# Designing a minibinder against a Hymenobacter NTF2 fold protein

Let's begin with the surface our binder covered: a stretch of β-strands, with a helix to one side and loops along its edges. It belongs to an NTF2 fold domain-containing protein from Hymenobacter, and our sequence may be just one domain.

Here is the target: MKYLPVGFLLGLLLWTSDTALAQTNSEVLRHKNQAPEHTYVPAAGYVATADVAKKIAEAVWVPIYGKKHIEEEKPFQAVLSNDGVWVVQGSLPKGHDLGGTAYIEINKLDGRILKVTHGK

And here is the 71-residue starting binder: SEEEKEKYRKLLEEFYKRDFNENEFNKFFDELQKAVKGVDPEMAELMEKAKGDPRAMMPVIQKVRQRLLQQ

Co-folded model of the target and the binder:
């Protein structure tokens, strides 16, 4: 009891200050020297190709719009913007003349989902 | 006009068959805009406003396709 209240709080504060810096530096160095260790992000980014972007897009869209709906909007189209954003959009479904399709913007470097919408 | 429709149809078919890098996308968008201008000047103006930004260009291409499919 007497060790837990005081020692725990002080140890947490000192541990989080010094250990967090040490853990952050150590984790960064480990990642730089091993599988994801290129210090930050691979030169091509985590979303390196249009195919990867489309797979992420489908994974995001299906829970929102439904698997059958998104399957009907295939094939998907991906274009990479100059500032490193994948723009991915579904196709108009067969037999539909009007309406929008699923749309997503994905950061190429880190995979952040920047925008999700459906035109109609 | 039938020749123009076939040109638009072929351009849009190619767009949806594969992915484009940005250079190819910009070139495709310019070619599509030229073809649209002779048929739908208002749509060509929308395309002009979207130029240079794939985020704006992608939704506009879908509107162009919808216009063509209403034939």
């Amino acid at each position: 009891m007497k060790y837990l209240p005081v020692g725990f709080l002080l140890g947490l504060l000192l541990w989080t200050s010094d250990t967090a810096l040490a853990q952050t530096n150590s984790e960064v160095l480990r990642h730089k020297n091993q599988a994801p260790e290129h210090t930050y992000v691979p030169a091509a980014g985590y979303v390196a190709t249009a195919d990867v972007a489309k797979k992420i897009a489908e994974a995001v869209w299906v829970p929102i719009y439904g698997k059958k709906h998104i399957e009907e909007e295939k094939p998907f189209q991906a274009v990479l913007s100059n500032d490193g954003v994948w723009v991915v959009q579904g196709s108009l479904p067969k037999g539909h003349d009007l309406g929008g399709t699923a749309y997503i913007e994905i950061n190429k470097l880190d995979g952040r989902i920047l925008k999700v919408t459906h035109g109609k | 006009s039938e020749e123009e429709k076939e040109k638009y149809r072929k351009l849009l078919e190619e767009f949806y068959k594969r992915d484009f890098n940005e250079n190819e996308f910009n070139k495709f968008f310019d070619e599509l805009q030229k073809a649209v201008k002779g048929v739908d000047p208002e749509m060509a103006e929308l395309m002009e406003k979207a130029k240079g930004d794939p985020r704006a260009m992608m939704p506009v291409i879908q509107k162009v396709r919808q216009r063509l499919l209403q034939q």

Every structure and binding effect you will meet was computed, and none was measured.

The binder's fourth helix lay across the strands, meeting target Val79, Val85 and Val87 and reaching the loop residues Leu92 and Leu98. Its first two helices and their connecting loop ran alongside target Gln77 to Asn82. A script chose the substitutions, and each mutant was built on the running best and compared with it.

## Pro59Gly

With Pro59Gly applied, binding was predicted to weaken. This fourth-helix proline had only grazed target Gln89 and Tyr103. Glycine made no lasting contact, and binder Arg18 lost its backbone hydrogen bond to target Gln77. Perhaps the ring's rigidity helped position the binder.

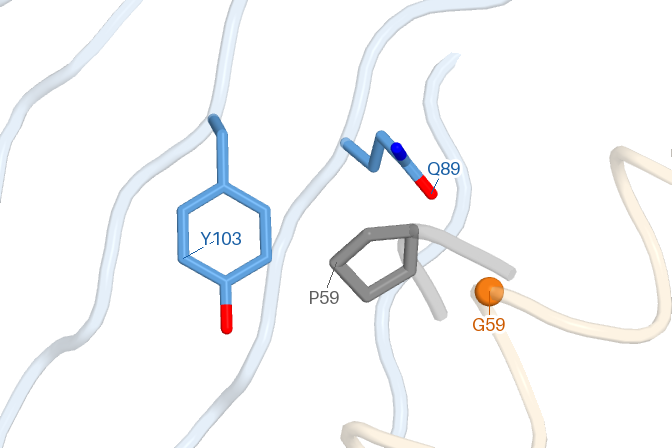
Binder Pro59Gly near target Gln89 and Tyr103, with the old side chain gray, the new orange and target residues blue. Throughout, dashed lines are the polar contacts of just the one model drawn; only those that persist from model to model count as bonds in the text.

## Asp19Val + Phe20Gln + Arg55Asp

Asp19Val + Phe20Gln + Arg55Asp shifted predicted binding very unfavorably, leaving no reliable pose. Binder Asp19, in the connecting loop, had formed a salt bridge with target Lys54, while Arg55, on the fourth helix, had paired with target Asp83 and Glu105. Removing one charge and reversing the other probably hurt, though Phe20 changed too.

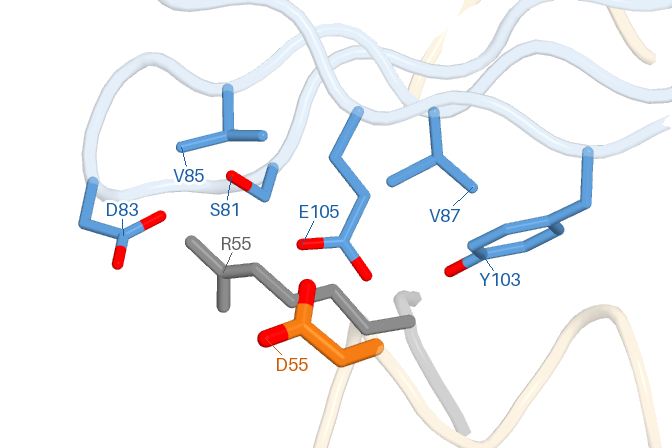
Arg55Asp, overlaid on the earlier pose, near target Asp83 and Glu105.

## Arg55Trp + Met58Trp + Arg65Tyr

Arg55Trp + Met58Trp + Arg65Tyr was expected to lower affinity, and the pose moved. Binder Trp55 traded the salt bridges for packing against target Tyr103 and Thr117. Trp58 hydrogen-bonded to target Gln89 and Gly90 but left Val79 and Val87, and Tyr65 found no steady partner. The new contacts apparently could not replace the old.

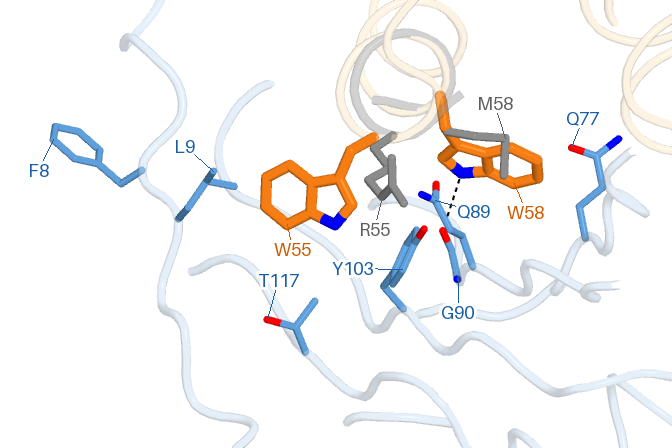
Arg55Trp and Met58Trp near target Gln89 and Tyr103, with the old binder laid onto the new pose.

## Asp53Ser + Met58Phe + Arg65Leu

Once Asp53Ser + Met58Phe + Arg65Leu went in, modelled binding weakened. Binder Phe58 exchanged target Val87 for Gln89, Leu65 lost the arginine's faint touch on target Ser91 and Leu92, and position 53 stayed out of contact. A rigid ring may fit these strands less well than flexible methionine.

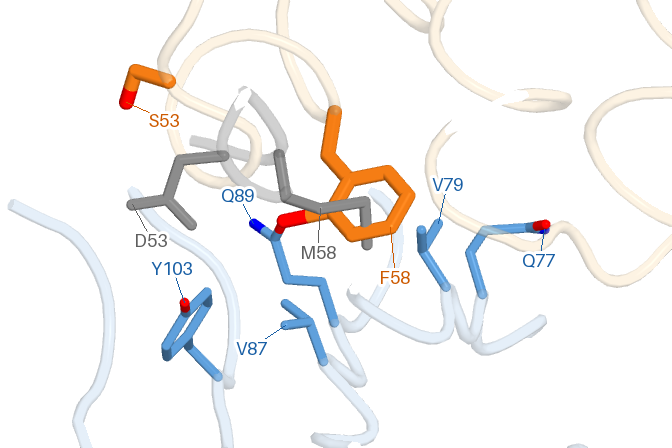
Met58Phe and Asp53Ser, with target Val79, Val87 and Gln89.

## Phe20Leu + Gln62Glu

Phe20Leu + Gln62Glu moved predicted binding unfavorably. Binder Gln62, on the fourth helix, had hydrogen-bonded to target Thr101; glutamate, whose side chain cannot donate such a bond, merely brushed it. Leu20 lost the phenylalanine's light contact with target Val79 and Leu80. Either change could have been responsible.

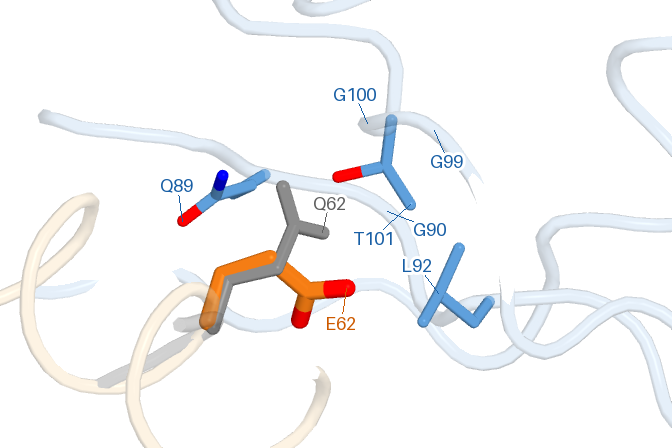
Gln62Glu near target Gln89, Leu92 and Thr101.

## Arg18Ala + Asp19Pro + Pro59Val

Arg18Ala + Asp19Pro + Pro59Val was expected to cut affinity sharply, and no dependable pose emerged. Binder Arg18 and Asp19 had hydrogen-bonded to target Gln77 and Ala78. Proline removed the charge facing target Lys54 and may have distorted the loop, but we cannot separate that from the other substitutions.

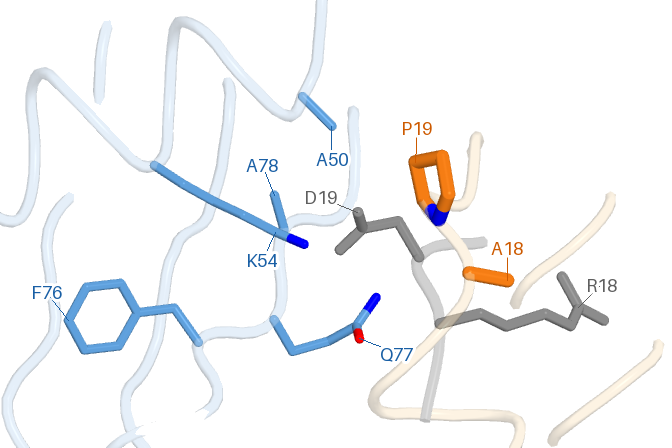
Asp19Pro and Arg18Ala near target Lys54, Gln77 and Ala78.

## Arg55Tyr

With Arg55Tyr alone, binding was predicted to weaken. The salt bridges to target Asp83 and Glu105 disappeared, and tyrosine only skimmed target Val87, Tyr103 and Glu105. Here we had an isolated change, and it suggested that this acidic patch preferred a positive partner.

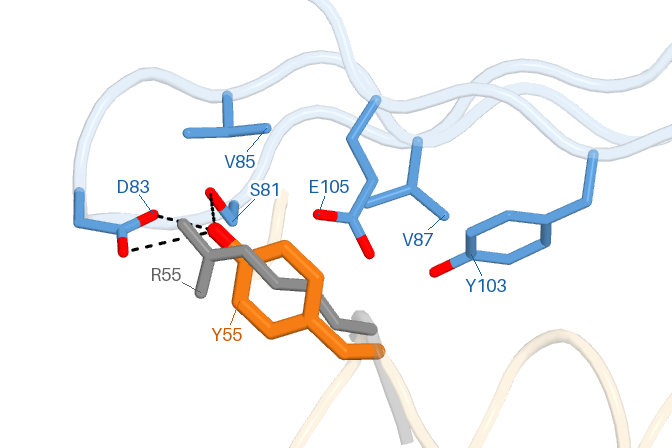
Arg55Tyr near target Asp83, Tyr103 and Glu105.

## Arg55Phe + Met58Glu

Arg55Phe + Met58Glu shifted computed binding steeply downward, with no trustworthy pose. Besides removing the arginine's charge, it put a carboxylate where binder Met58 had rested on target Val79 and Val87. Burying a charge against valines is usually costly, so both changes plausibly contributed.

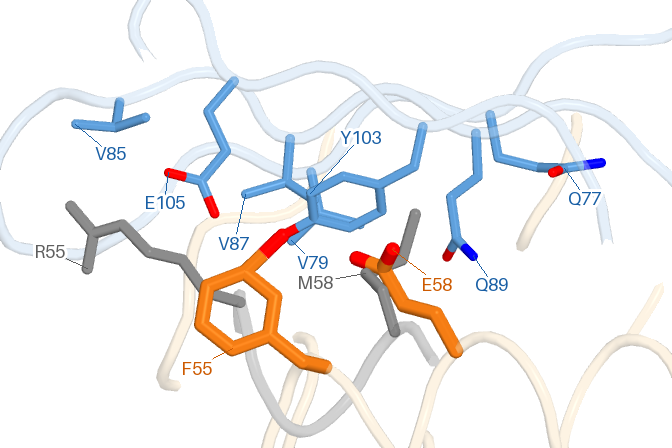
Arg55Phe and Met58Glu near target Val79, Val87 and Glu105.

## Phe25Arg

Phe25Arg was expected to lower affinity drastically, and the binder no longer had a credible pose. Phe25, on its second helix, had packed against target Val79. Arginine presumably suited that hydrophobic spot poorly, and it may also have disturbed the binder's own packing.

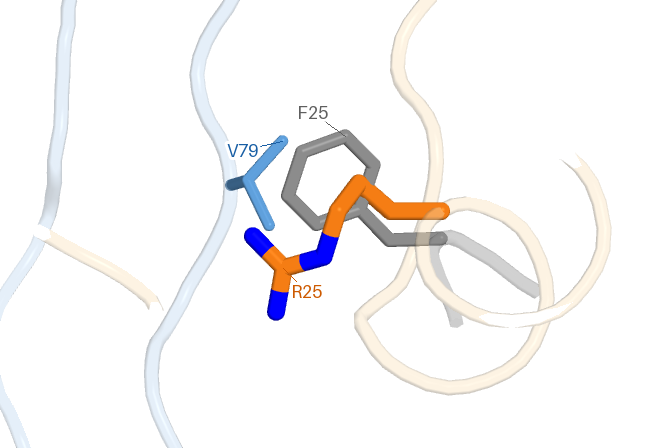
Phe25Arg beside target Val79.

## Gln62Val + Leu69Asn

With Gln62Val + Leu69Asn applied, binding was predicted to strengthen, and this mutant became the running best. Binder Val62 gave up the hydrogen bond to target Thr101 and packed against Gln89 and Leu92, while Asn69 made no steady contact. Binder Met58 now reached target Gln89, and binder Gln66 and Gln70 hydrogen-bonded to the backbone of target Asp97. The helix seemed better seated, though neither substitution could claim that alone.

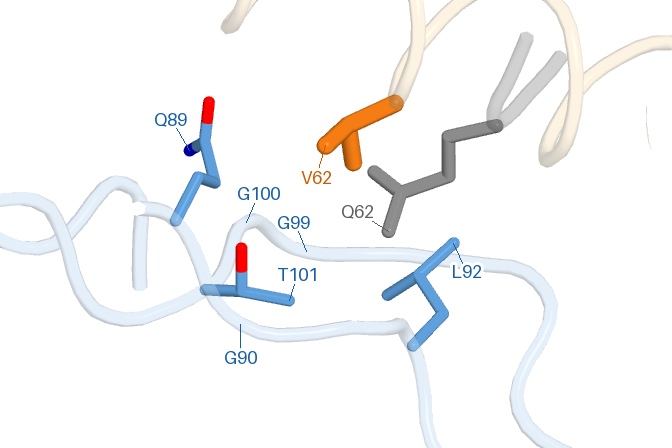
Gln62Val near target Gln89, Leu92 and Thr101.

## Pro54Gln + Val62Met

Pro54Gln + Val62Met, placed in the new running best, shifted predicted binding unfavorably. Binder Met62 extended its packing to target Ser91 and Thr101, and Gln54 hydrogen-bonded to the backbone of target Asn82. But binder Glu22 lost its hold on target Leu80, Ser81 and Asn82. Gln54 may have displaced it, so that a local gain cost contacts elsewhere.

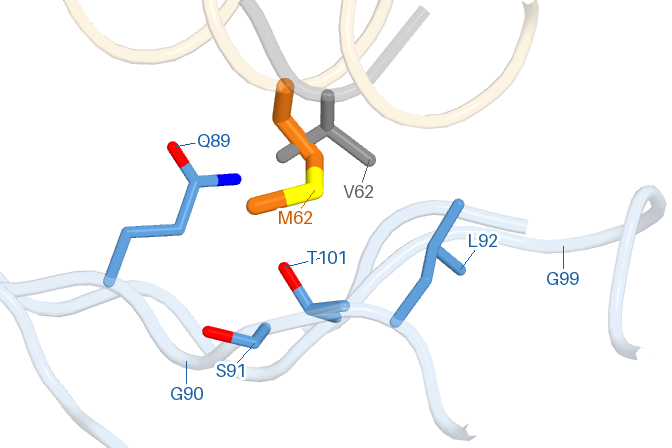
Val62Met near target Gln89, Ser91, Leu92 and Thr101.

## Arg65Gln

Arg65Gln was expected to raise affinity, and we carried it forward. On the fourth helix, arginine had barely reached target Ser91, whereas glutamine packed against target Leu92. Binder Tyr16 also gained contact with target Ser91, although binder Gln66 lost its bond to target Asp97. A shorter, neutral, polar side chain seemed to suit this loop.

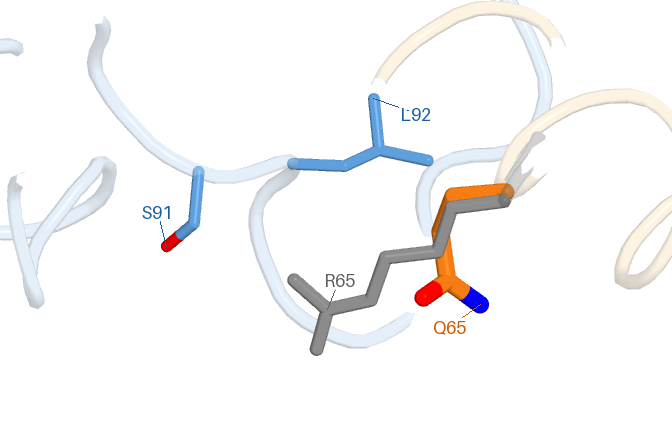
Arg65Gln beside target Ser91 and Leu92.

## Phe15Leu + Pro59Leu + Gln65Met

When Phe15Leu + Pro59Leu + Gln65Met was applied, modelled binding weakened. The new side chains kept their respective target partners, Gln77, Tyr103 and Leu92. However, binder residues 15 and 18 lost their backbone hydrogen bonds to target Gln77, and binder Arg55 left target Val85. Similar packing apparently did not guarantee the same backbone placement.

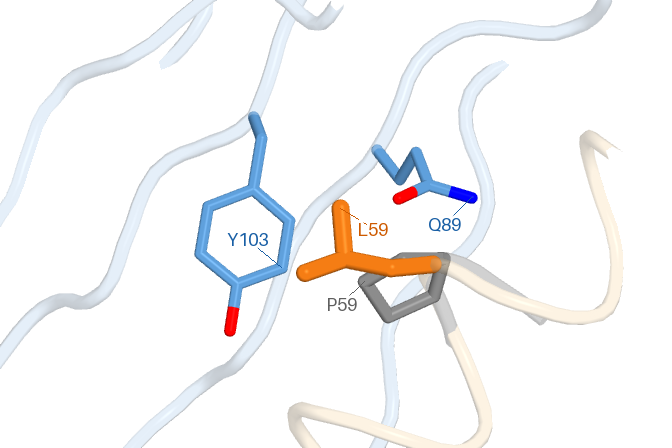
Pro59Leu near target Gln89 and Tyr103.

## Tyr16Phe + Pro59Val

Tyr16Phe + Pro59Val moved predicted binding downward. Without its hydroxyl, binder residue 16, on the first helix, kept target Gln77 but lost Pro75 and Ser91. Val59 only grazed target Tyr103, where proline had come to pack, and binder Phe15 lost its backbone bond to target Gln77. Either substitution might have loosened the fit.

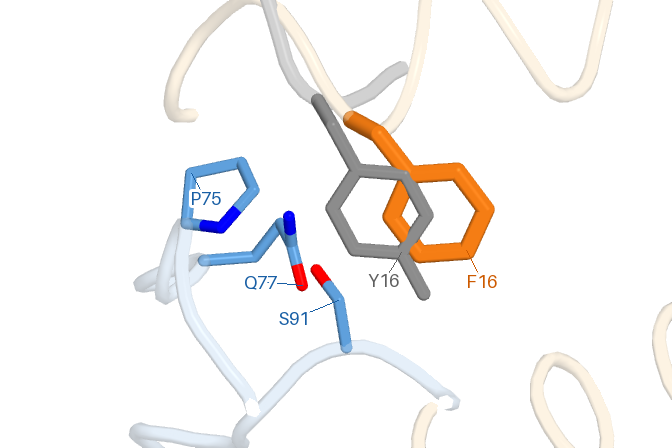
Tyr16Phe near target Pro75, Gln77 and Ser91.

## Pro54Ile + Met58Phe

Pro54Ile + Met58Phe was expected to lower affinity greatly. Binder Ile54 kept target Ser81 but lost Val79, binder Arg55 lost target Val85, and Phe58 retained all of methionine's partners. Two bulkier residues might have crowded the strands, but the contacts did not explain so large a drop.

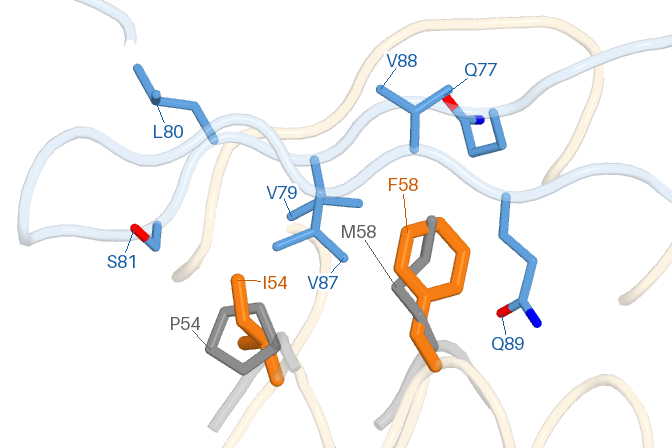
Met58Phe and Pro54Ile near target Val79, Ser81 and Val87.

## Gln65Phe + Asn69Leu

With Gln65Phe + Asn69Leu, binding was predicted to weaken. Binder Asn69 had by then settled against target Asp97 and hydrogen-bonded to the backbone of target His96; leucine did neither. Phe65 hardly touched target Leu92, and binder Glu22 lost contacts with target Ser81 and Asn82. Polar amides seemed better matched to this loop.

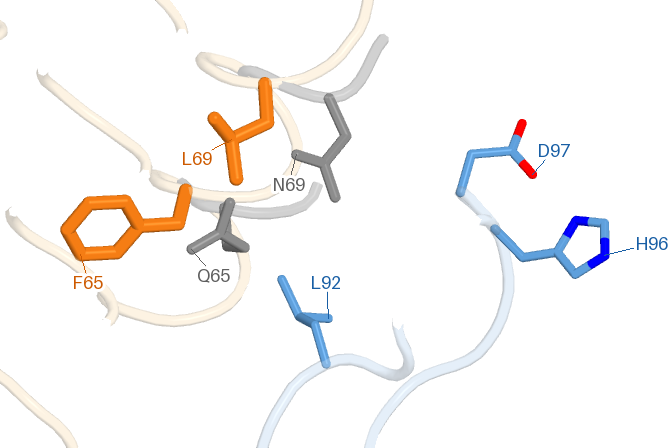
Asn69Leu and Gln65Phe near target Leu92, His96 and Asp97.

## Arg55Val

Arg55Val shifted predicted binding very unfavorably. Valine packed against target Val87 but offered nothing to target Asp83 and Glu105. As with tyrosine, losing the salt bridges was the likeliest cause.

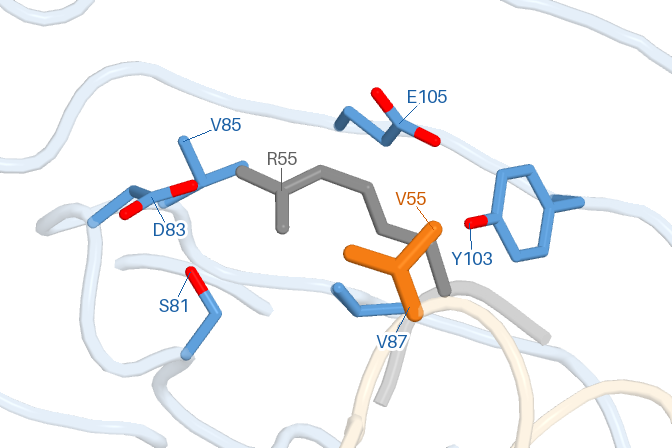
Arg55Val near target Asp83, Val87 and Glu105.

## Ser1Gly + Phe20Tyr + Pro54Val

Ser1Gly + Phe20Tyr + Pro54Val was expected to raise affinity, and all three were kept. Where binder Phe20 had only brushed the strand, Tyr20 formed backbone-to-backbone hydrogen bonds with target Ala78 and Leu80, so any help from its hydroxyl was probably indirect. Binder Val54 kept target Val79 and swapped Ser81 for Val87, a plausible hydrophobic match. Position 1 stayed out of contact, and the credit could not be divided.

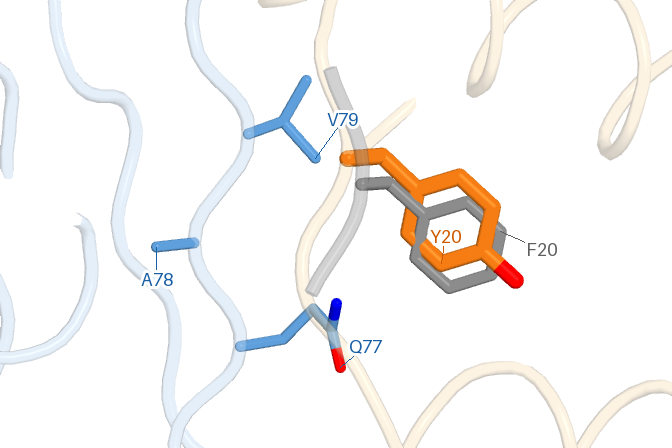
Phe20Tyr beside target Gln77, Ala78 and Val79.

## What this target wants

That mutant was the overall best, with a confidently modelled interface and far better predicted binding than the start. It carried Ser1Gly + Phe20Tyr + Pro54Val + Gln62Val + Arg65Gln + Leu69Asn.

Here is its sequence: GEEEKEKYRKLLEEFYKRDYNENEFNKFFDELQKAVKGVDPEMAELMEKAKGDVRAMMPVIVKVQQRLNQQ

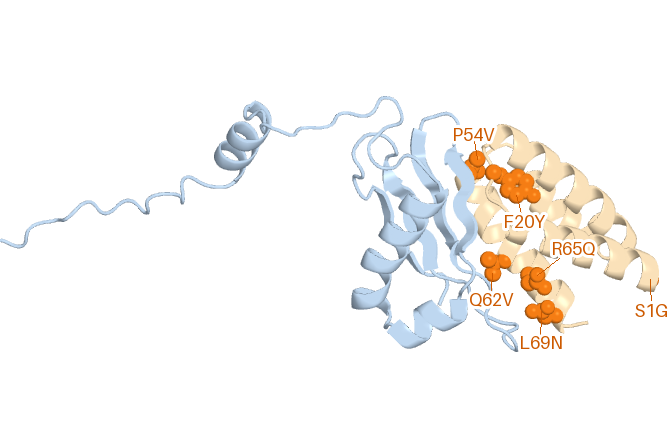
The whole final complex, with the target pale blue, the binder pale orange and the side chains changed from the start as orange spheres.

So what should you take home? The predictions favored a hydrophobic center, with binder Phe25, Val54 and Met58 covering target Val79, and the latter two also reaching Val87. On either side they favored matched charges: binder Arg55 against target Asp83 and Glu105, supported by single substitutions, and binder Asp19 against target Lys54, which was only changed in combination.

Along target Gln77 to Asn82, they favored hydrogen bonds, largely involving backbone, from binder Phe15, Arg18, Asp19, Tyr20 and Glu22. On the fourth helix they favored proline at 59 against target Tyr103, compact valine at 62 against target Gln89 and Thr101, and neutral amides at 65, 66, 69 and 70 along the target loop from Leu92 to Gly99.

They disfavored replacing binder Arg55 or Pro59 and putting charge into the hydrophobic center. Mutants with aromatic rings at binder 58 or 65 also fared worse, although those rings always arrived with other changes.